Scientist: The target is a cytochrome c from Pseudomonadota: MRLKTHFCTTALIALSASLLACQEPAEPEAPVPGRWYTATQASSGEGLFQAHCASCHGDRAQGLAEDWRKTDADGNYPPPPLNGSAHAWHHPMAVLQRTIVNGGAPVSGVMPGFGETLSEAEVRAVIAYFQSLWADETYARWQEINAR

The starting binder is an antibody Fv, with heavy (HC) and light (LC) chains each numbered sequentially: VH: DVQLQESGPSLVKPSQTLSLTCSVTGDSLRNLAVSWIRKFPGNRLEYMGYVAAKNYTNYNPSLKSRISITRDTSKNQYYLDLNSVTTEDTATYYCANGGLYYWGQGTLVTVSA VL: DIVLTQSPATLSVTPGNSVSLSCRASQSIGDSLHWYQQKSHESPRLLIKYASTLESGIPSRFRGRGRGTRFRLSINSVETEDFGMYFCQQRKLFPFTFGGGTKLEIK

In silico complex, binder last:
Amino acid sequence: MRLKTHFCTTALIALSASLLACQEPAEPEAPVPGRWYTATQASSGEGLFQAHCASCHGDRAQGLAEDWRKTDADGNYPPPPLNGSAHAWHHPMAVLQRTIVNGGAPVSGVMPGFGETLSEAEVRAVIAYFQSLWADETYARWQEINAR
Amino acid sequence: DVQLQESGPSLVKPSQTLSLTCSVTGDSLRNLAVSWIRKFPGNRLEYMGYVAAKNYTNYNPSLKSRISITRDTSKNQYYLDLNSVTTEDTATYYCANGGLYYWGQGTLVTVSA
Amino acid sequence: DIVLTQSPATLSVTPGNSVSLSCRASQSIGDSLHWYQQKSHESPRLLIKYASTLESGIPSRFRGRGRGTRFRLSINSVETEDFGMYFCQQRKLFPFTFGGGTKLEIK
Repeated sequence: MRLKTHFCTTALIALSASLLACQEPAEPEAPVPGRWYTATQASSGEGLFQAHCASCHGDRAQGLAEDWRKTDADGNYPPPPLNGSAHAWHHPMAVLQRTIVNGGAPVSGVMPGFGETLSEAEVRAVIAYFQSLWADETYARWQEINAR
Repeated sequence: DVQLQESGPSLVKPSQTLSLTCSVTGDSLRNLAVSWIRKFPGNRLEYMGYVAAKNYTNYNPSLKSRISITRDTSKNQYYLDLNSVTTEDTATYYCANGGLYYWGQGTLVTVSA
Repeated sequence: DIVLTQSPATLSVTPGNSVSLSCRASQSIGDSLHWYQQKSHESPRLLIKYASTLESGIPSRFRGRGRGTRFRLSINSVETEDFGMYFCQQRKLFPFTFGGGTKLEIK
């Protein structure tokens, strides 16, 4: 007897309880409209970004130098913005992931790899966070690049 | 989650190097970025700098010629060295995580002859 | 460096009354301003991030507002546990800088 599937034969009160019982198993969280990531991924990504990335890229991924395109006194480029105002949106997901895992990326040469520190899911959460800061137009351009 | 604890001498003589250790415990994140902040008498706070993964550092320009922040990942310890101290370096020294959510309790260092 | 100017330096208040503290930045920092509380013999505690977002576990009587160069921290119905130092901090540009602090004390 599948007692938990009898919601159709119960009174209105029992139907209400059955609807609550049918809703006890949480549905997977839907992505943010127009985005690949969920709000939970972006939120958990914010925490990871604060712990590992923000000291170099800024709390809102804005970059911490006044002009990220100019070298510092040592001839190195500063860590760039990741908020859509620089080059991050030019790279598909696989490249963004590989860059975080392996490090290296821009000519500045200072970004470490995080493959030993962050899981694949955590890397995706970090990307979700900084992509959540991108204007919809910038994200749409990235989506076209990513689909290729 | 993350706990930080400063340790080191409470008294340092002028012209010497102030050396402090930040010991980090907790299990949420490996390879944390750690910041050093100091509070002078009179309640002025100064962000000194940080060290991140692969020993990437960034220092307050006011301290760049005198400061070194390093780490030992095998011990989860982070070190502040401040060279050539004067009495104006008397302060309470804090370590904190990169986001400045978790702070150590602070340690008072007096620079006096 | 971005200079943050806090005023007043000291606020004396009777518990139950409300107060407002000011922080002014020497240049626009958008909403990249954070507020810390430091009680006697304690470490700084983050209260508000991004000018207006209350940190988890902070009572709702605390409220931050502002954008650009002018920011305020309000405490509705001050409680005895609220006395201490309050600092603003900017994280728009490195080096990060703090305001000079406001001491909230019992009247």

Where do they meet?

Colleague: The site spans a helical stretch around target Gln50 to Cys56, the loop from Asp59 to Glu66, and another around Val110 to Thr117. HC mainly covers the helix and the latter loop, while LC covers the Asp59 loop. All structures and binding effects here are computed rather than measured, so they may be mistaken.

Scientist: The best design so far is the reference, beginning with this one. What comes of HC Y101K with LC S32A and F94E?

Colleague: Predicted affinity falls sharply. In the reference, HC Tyr101 rests against target Gln50, LC Ser32 grazes target Gln62, and LC Phe94 shares a backbone hydrogen bond with target Leu64. A charge beside that leucine may be unfavorable, but the variant has no reliable pose to show it.

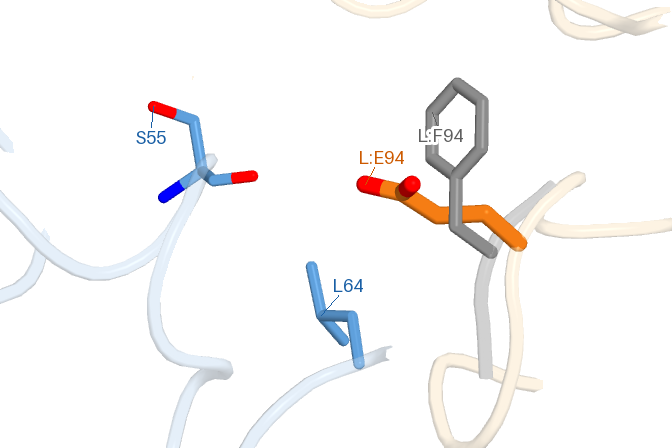
LC F94E is laid onto the reference pose near target Ser55 and Leu64, with the old side chain gray, the new orange and the target blue. In every panel, a dashed line is a polar contact in that particular model; only those that persist from model to model count as bonds in the text.

Scientist: How about HC Y50F and Y56F with LC F94I?

Colleague: That ranks far worse. HC Tyr50 hydrogen-bonds to the target Ser55 backbone, and HC Tyr56 lies against target Cys56 and Val110. Both lose their hydroxyls, while LC 94 gains branching next to its bonded backbone. The new contacts are uncertain, so the cause stays open.

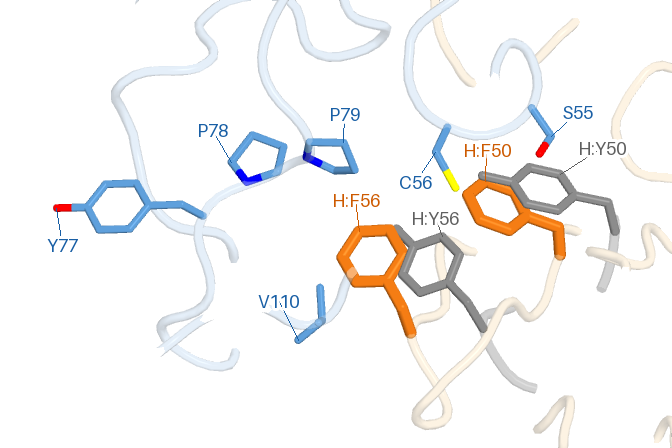
HC Y56F and Y50F are shown with target Ser55, Cys56, Pro79 and Val110.

Scientist: And HC N58Y with LC S32Y and F94L?

Colleague: Predicted affinity is about unchanged, so the reference stays. LC Tyr32 reaches target Arg60 and Gln62, and LC Leu94 keeps the backbone bond while adding contact with target Leu64. However, LC His34 and Lys92 lose their hydrogen bonds to target Asp59 and Gln62, perhaps cancelling the gains. HC 58 has no lasting contact either way.

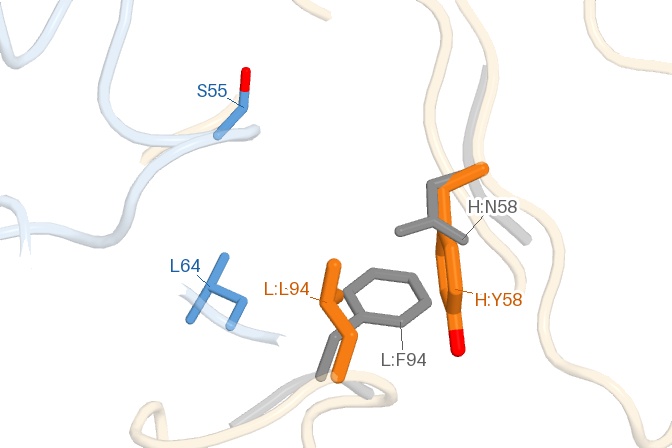
LC F94L and HC N58Y appear with target Ser55 and Leu64.

Scientist: The next round combines HC R30H with LC H34V and L93G.

Colleague: It underperforms badly in silico and cannot be placed reliably. HC Arg30 hydrogen-bonds to the target Glu116 backbone, LC His34 bonds to target Asp59, and LC Leu93 touches target Glu66. Histidine's shorter reach, valine's nonpolar side chain and glycine's flexibility could each contribute.

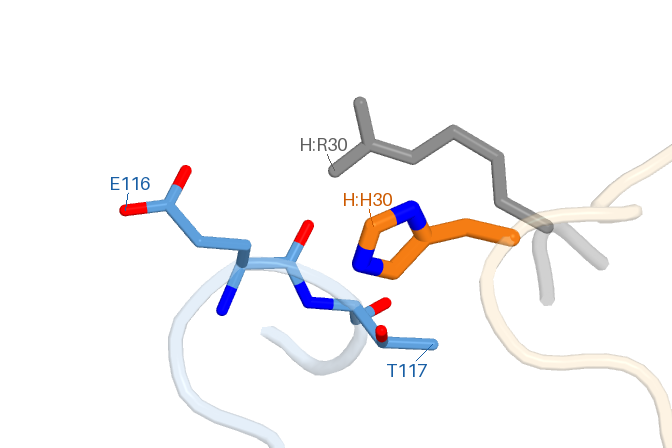
HC R30H is laid onto the reference pose beside target Glu116 and Thr117.

Scientist: What do LC R91A, F94L and F96L do?

Colleague: They are predicted to weaken binding greatly. Alanine removes LC Arg91's salt bridge with target Asp59, and leucine replaces the LC Phe96 ring against target Leu64. No dependable structure emerges, and neither loss can be singled out.

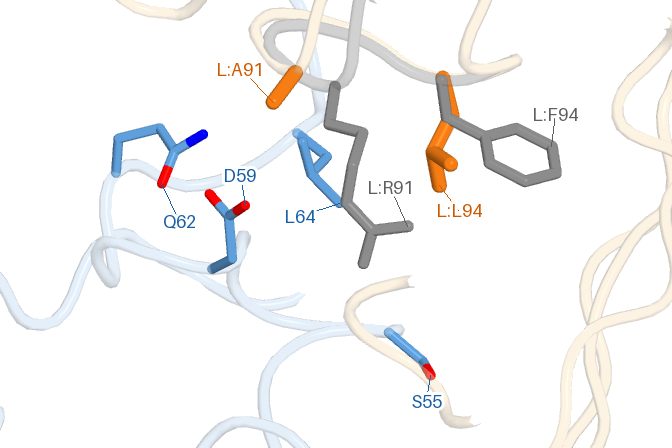
LC R91A and F94L are shown with target Asp59, Gln62 and Leu64.

Scientist: What about HC Y50T and Y56E with LC F96L?

Colleague: The design ranks far worse. The original rings cover target Ser55, Cys56, Val110 and Leu64. Smaller or charged side chains probably suit this largely nonpolar surface poorly, although their placement is unresolved.

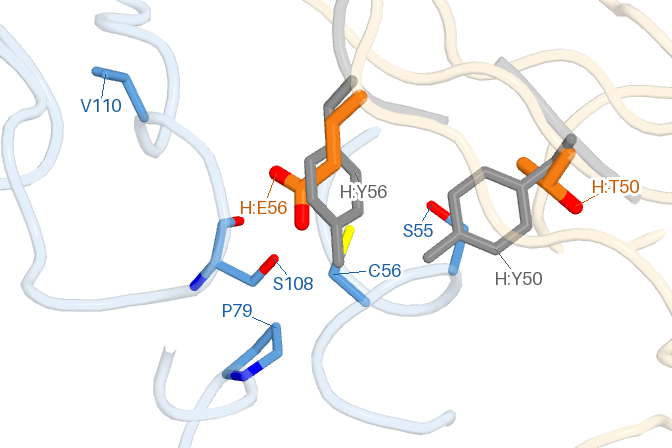
HC Y56E and Y50T appear with target Ser55, Cys56 and Val110.

Scientist: Then HC R30L and Y50D with LC Y50P?

Colleague: Predicted affinity falls steeply, with no trustworthy pose. LC Tyr50 hydrogen-bonds to target Glu46 and Gln50 and leans on Asp59 and Arg60, which proline is unlikely to reproduce. The HC replacements also remove the side chains that bond to the target backbone at Glu116 and Ser55.

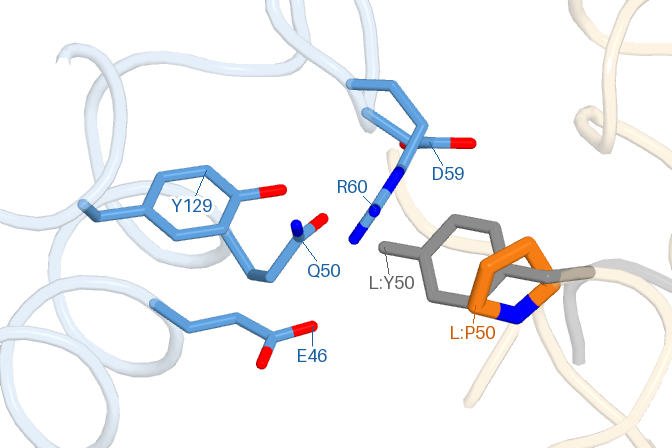
LC Y50P is shown with target Glu46, Gln50, Asp59 and Arg60.

Scientist: How do HC Y50L and Y56W fare with LC D31W?

Colleague: They underperform by a wide margin in silico. LC Asp31's salt bridge to target Arg60 is removed, along with the HC Tyr50 ring over target Ser55 and Cys56. HC Trp56 might crowd target Val110, but the model is too uncertain to tell.

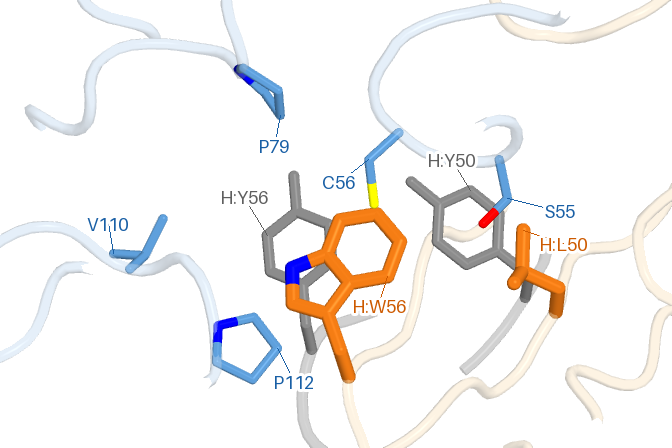
HC Y56W and Y50L appear with target Ser55, Cys56, Val110 and Pro112.

Scientist: And HC L29M and R30N with LC Y50W?

Colleague: That ranks worse. HC Leu29 sits against target His52, and asparagine may be too short for HC Arg30's bond to target Glu116. LC Trp50 remains aromatic but lacks tyrosine's hydroxyl. Without a settled pose, the contacts cannot explain the result.

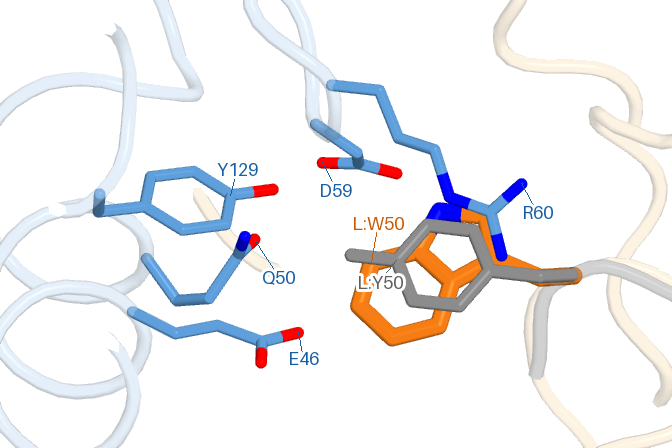
LC Y50W is shown with target Glu46, Gln50, Asp59 and Arg60.

Scientist: What happens with HC Y56R plus LC S32L and L93K?

Colleague: Binding is predicted to weaken substantially. Flexible positive side chains replace the HC ring on target Cys56 and Val110 and the LC leucine beside target Glu66. The arrangement is unclear, but any attraction between lysine and that glutamate seems insufficient to compensate.

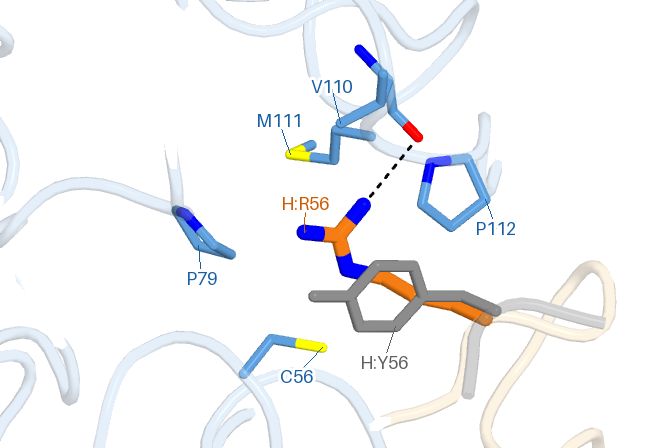
HC Y56R appears with target Cys56, Val110, Met111 and Pro112.

Scientist: What about HC G99P?

Colleague: Predicted affinity rises, and this becomes the reference. Like glycine, the proline only brushes target Gln50. HC Lys54 gains contact with target Met111, while LC His34 loses its bond to target Asp59 and LC Leu93 leaves target Glu66. Those contacts hardly explain the gain; proline may instead stiffen the third HC binding loop in a useful shape.

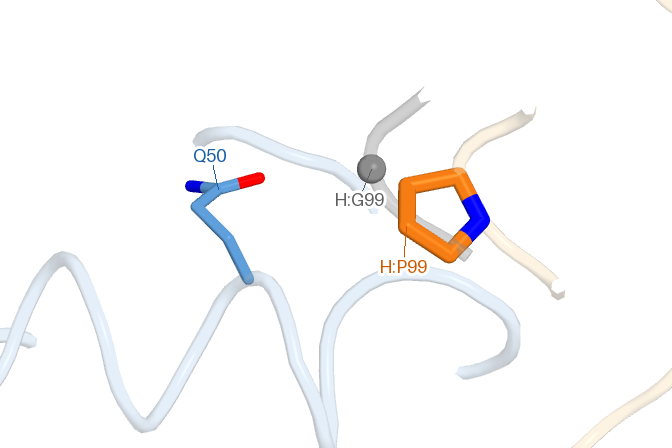
HC G99P is shown beside target Gln50.

Scientist: With HC Pro99 carried forward, how do HC N31E and G98A with LC R91N compare?

Colleague: They rank far worse and give no reliable pose. In the reference, HC Asn31 hydrogen-bonds to target Thr117 and the Gly113 backbone and touches Phe114. Glutamate cannot donate hydrogen bonds as that amide does, which may matter. LC 91 also gives up its salt bridge, and HC 98 adds a methyl near target Ser55.

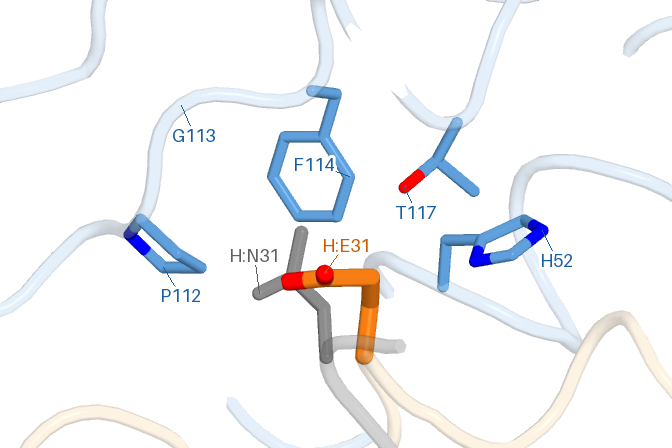
HC N31E appears with target Gly113, Phe114 and Thr117.

Scientist: And HC N31G with LC F94L and F96L?

Colleague: Predicted affinity falls a long way, leaving the geometry uncertain. Glycine removes the same HC amide, and both LC rings against target Leu64 become leucines. LC F96L recurs in poorly ranked rounds, which suggests that ring matters, though it never changes alone.

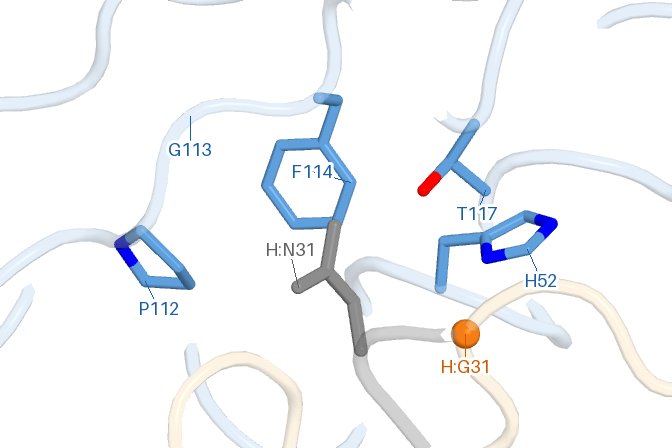
HC N31G is shown with target Gly113, Phe114 and Thr117.

Scientist: What comes of HC L32P with LC R91A and F94L?

Colleague: It strongly outperforms the reference in silico, and all three replacements carry forward. HC Pro32 settles against target Ala51, whereas leucine has no stable contact. The binder shifts: HC Leu29 gains contact with target Ala51 and a backbone hydrogen bond to His52, and HC Arg30 bonds to the target Thr117 backbone. HC Asn31, Tyr50 and Lys54 lose their hydrogen bonds to target Thr117, Ser55 and Met111, respectively.

LC Ala91 has no salt bridge and only skims target Gln62 and Leu64, while LC Leu94 preserves both backbone bonding and packing with Leu64. That LC pair ranks far worse in the earlier round with F96L, so gaining HC Pro32 and keeping LC Phe96 plausibly matter, though HC Pro99 also differs between those designs.

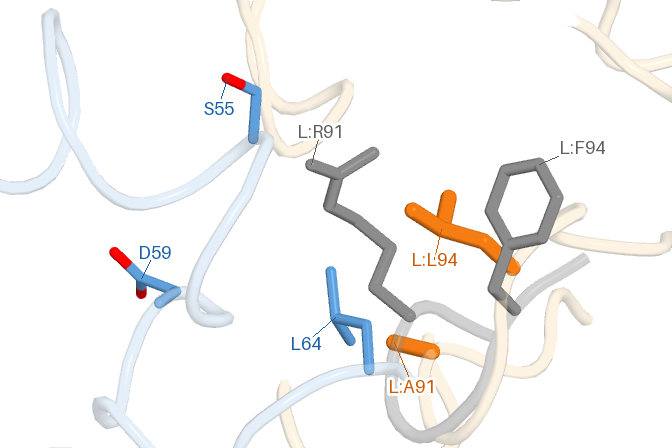
LC R91A and F94L appear with target Ser55, Asp59 and Leu64.

Scientist: From there, what do LC D31E, Y50W and L93Q do?

Colleague: They are predicted to strengthen binding, giving a new reference. LC Trp50 keeps tyrosine's contacts with target Asp59 and Arg60 and extends to Gln62. LC His34 regains its bond to target Asp59, and the LC Ala91 backbone bonds to target Gln62. Meanwhile, LC Glu31 loses the salt bridge to target Arg60, LC Gln93 keeps target Glu66 but leaves Ala65, and HC Tyr56 leaves target Pro112. The broader ring and added hydrogen bonds may outweigh these losses, but LC Y50W also appears in a worse-ranked round, so it cannot take sole credit.

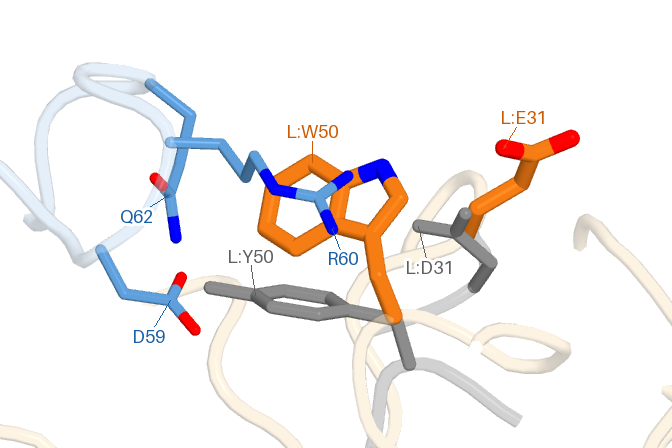
LC Y50W and D31E are shown with target Asp59, Arg60 and Gln62.

Scientist: How about HC Y50S and P99F with LC W50H?

Colleague: Predicted affinity falls, and the reference stands. HC Pro99 by now lies against target Gln50 and Ala54; phenylalanine instead covers Ala54, Ser55, Gly58 and Asp59. HC Ser50 loses target Cys56 and scarcely reaches Ser55, while LC His50 loses target Gln62. The new packing apparently cannot repay two smaller side chains and, perhaps, a looser loop.

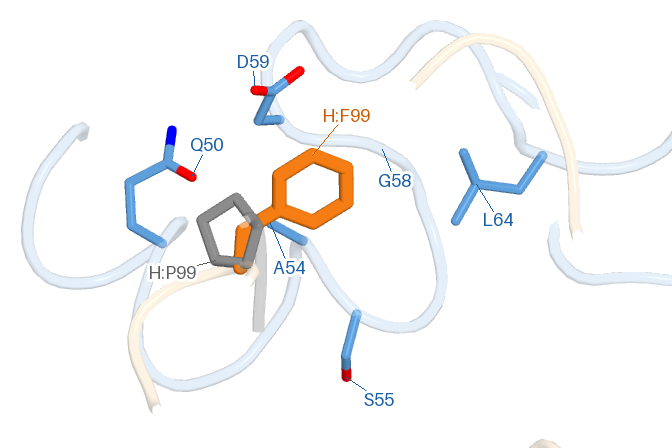
HC P99F appears with target Gln50, Ala54, Ser55, Gly58 and Asp59.

Scientist: Which design is best overall?

Colleague: The one carrying HC L32P and G99P with LC D31E, Y50W, R91A, L93Q and F94L. It ranks far better than the start, and its interface is confidently predicted: VH: DVQLQESGPSLVKPSQTLSLTCSVTGDSLRNPAVSWIRKFPGNRLEYMGYVAAKNYTNYNPSLKSRISITRDTSKNQYYLDLNSVTTEDTATYYCANGPLYYWGQGTLVTVSA VL: DIVLTQSPATLSVTPGNSVSLSCRASQSIGESLHWYQQKSHESPRLLIKWASTLESGIPSRFRGRGRGTRFRLSINSVETEDFGMYFCQQAKQLPFTFGGGTKLEIK

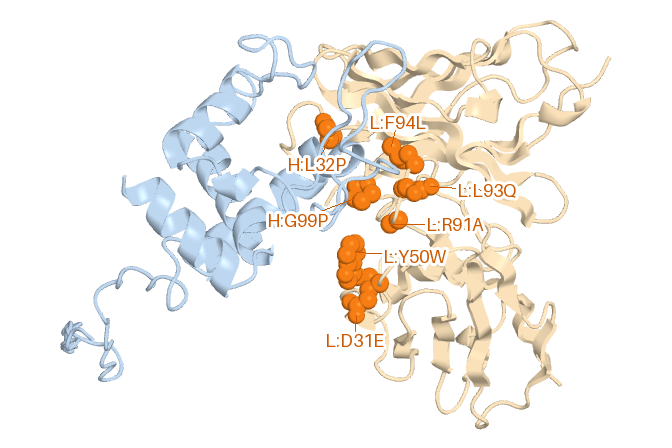
The whole final complex has the target pale blue, the binder pale orange and the side chains that differ from the start as orange spheres.

Scientist: So what does this target want from a binder?

Colleague: Along the target helix, the predictions favor compact, rigid prolines at HC 32 and 99, though only the latter is tested alone. Backbone hydrogen bonds from HC Leu29 and Ala33 to target His52 and Ala51 accompany them.

They also favor aromatic cover: HC Tyr50 and Tyr56 over target Ser55, Cys56 and Val110, HC Tyr101 at target Gln50 and Asp59, and LC Trp50 across target Asp59, Arg60 and Gln62. Target Leu64 suits nonpolar neighbors, LC Phe96 and a leucine or phenylalanine at LC 94, with that position's backbone bond intact. The target's acidic groups find polar partners: Asp59 hydrogen-bonds with LC His34, while Glu122 and Glu116 form salt bridges with HC Arg30 and Lys54.

The starting salt bridges from LC 31 and 91 appear dispensable. The predictions discourage shrinking the retained aromatics, putting charges in their place, or replacing HC Arg30 or Asn31, although each of these warnings rests on combined replacements.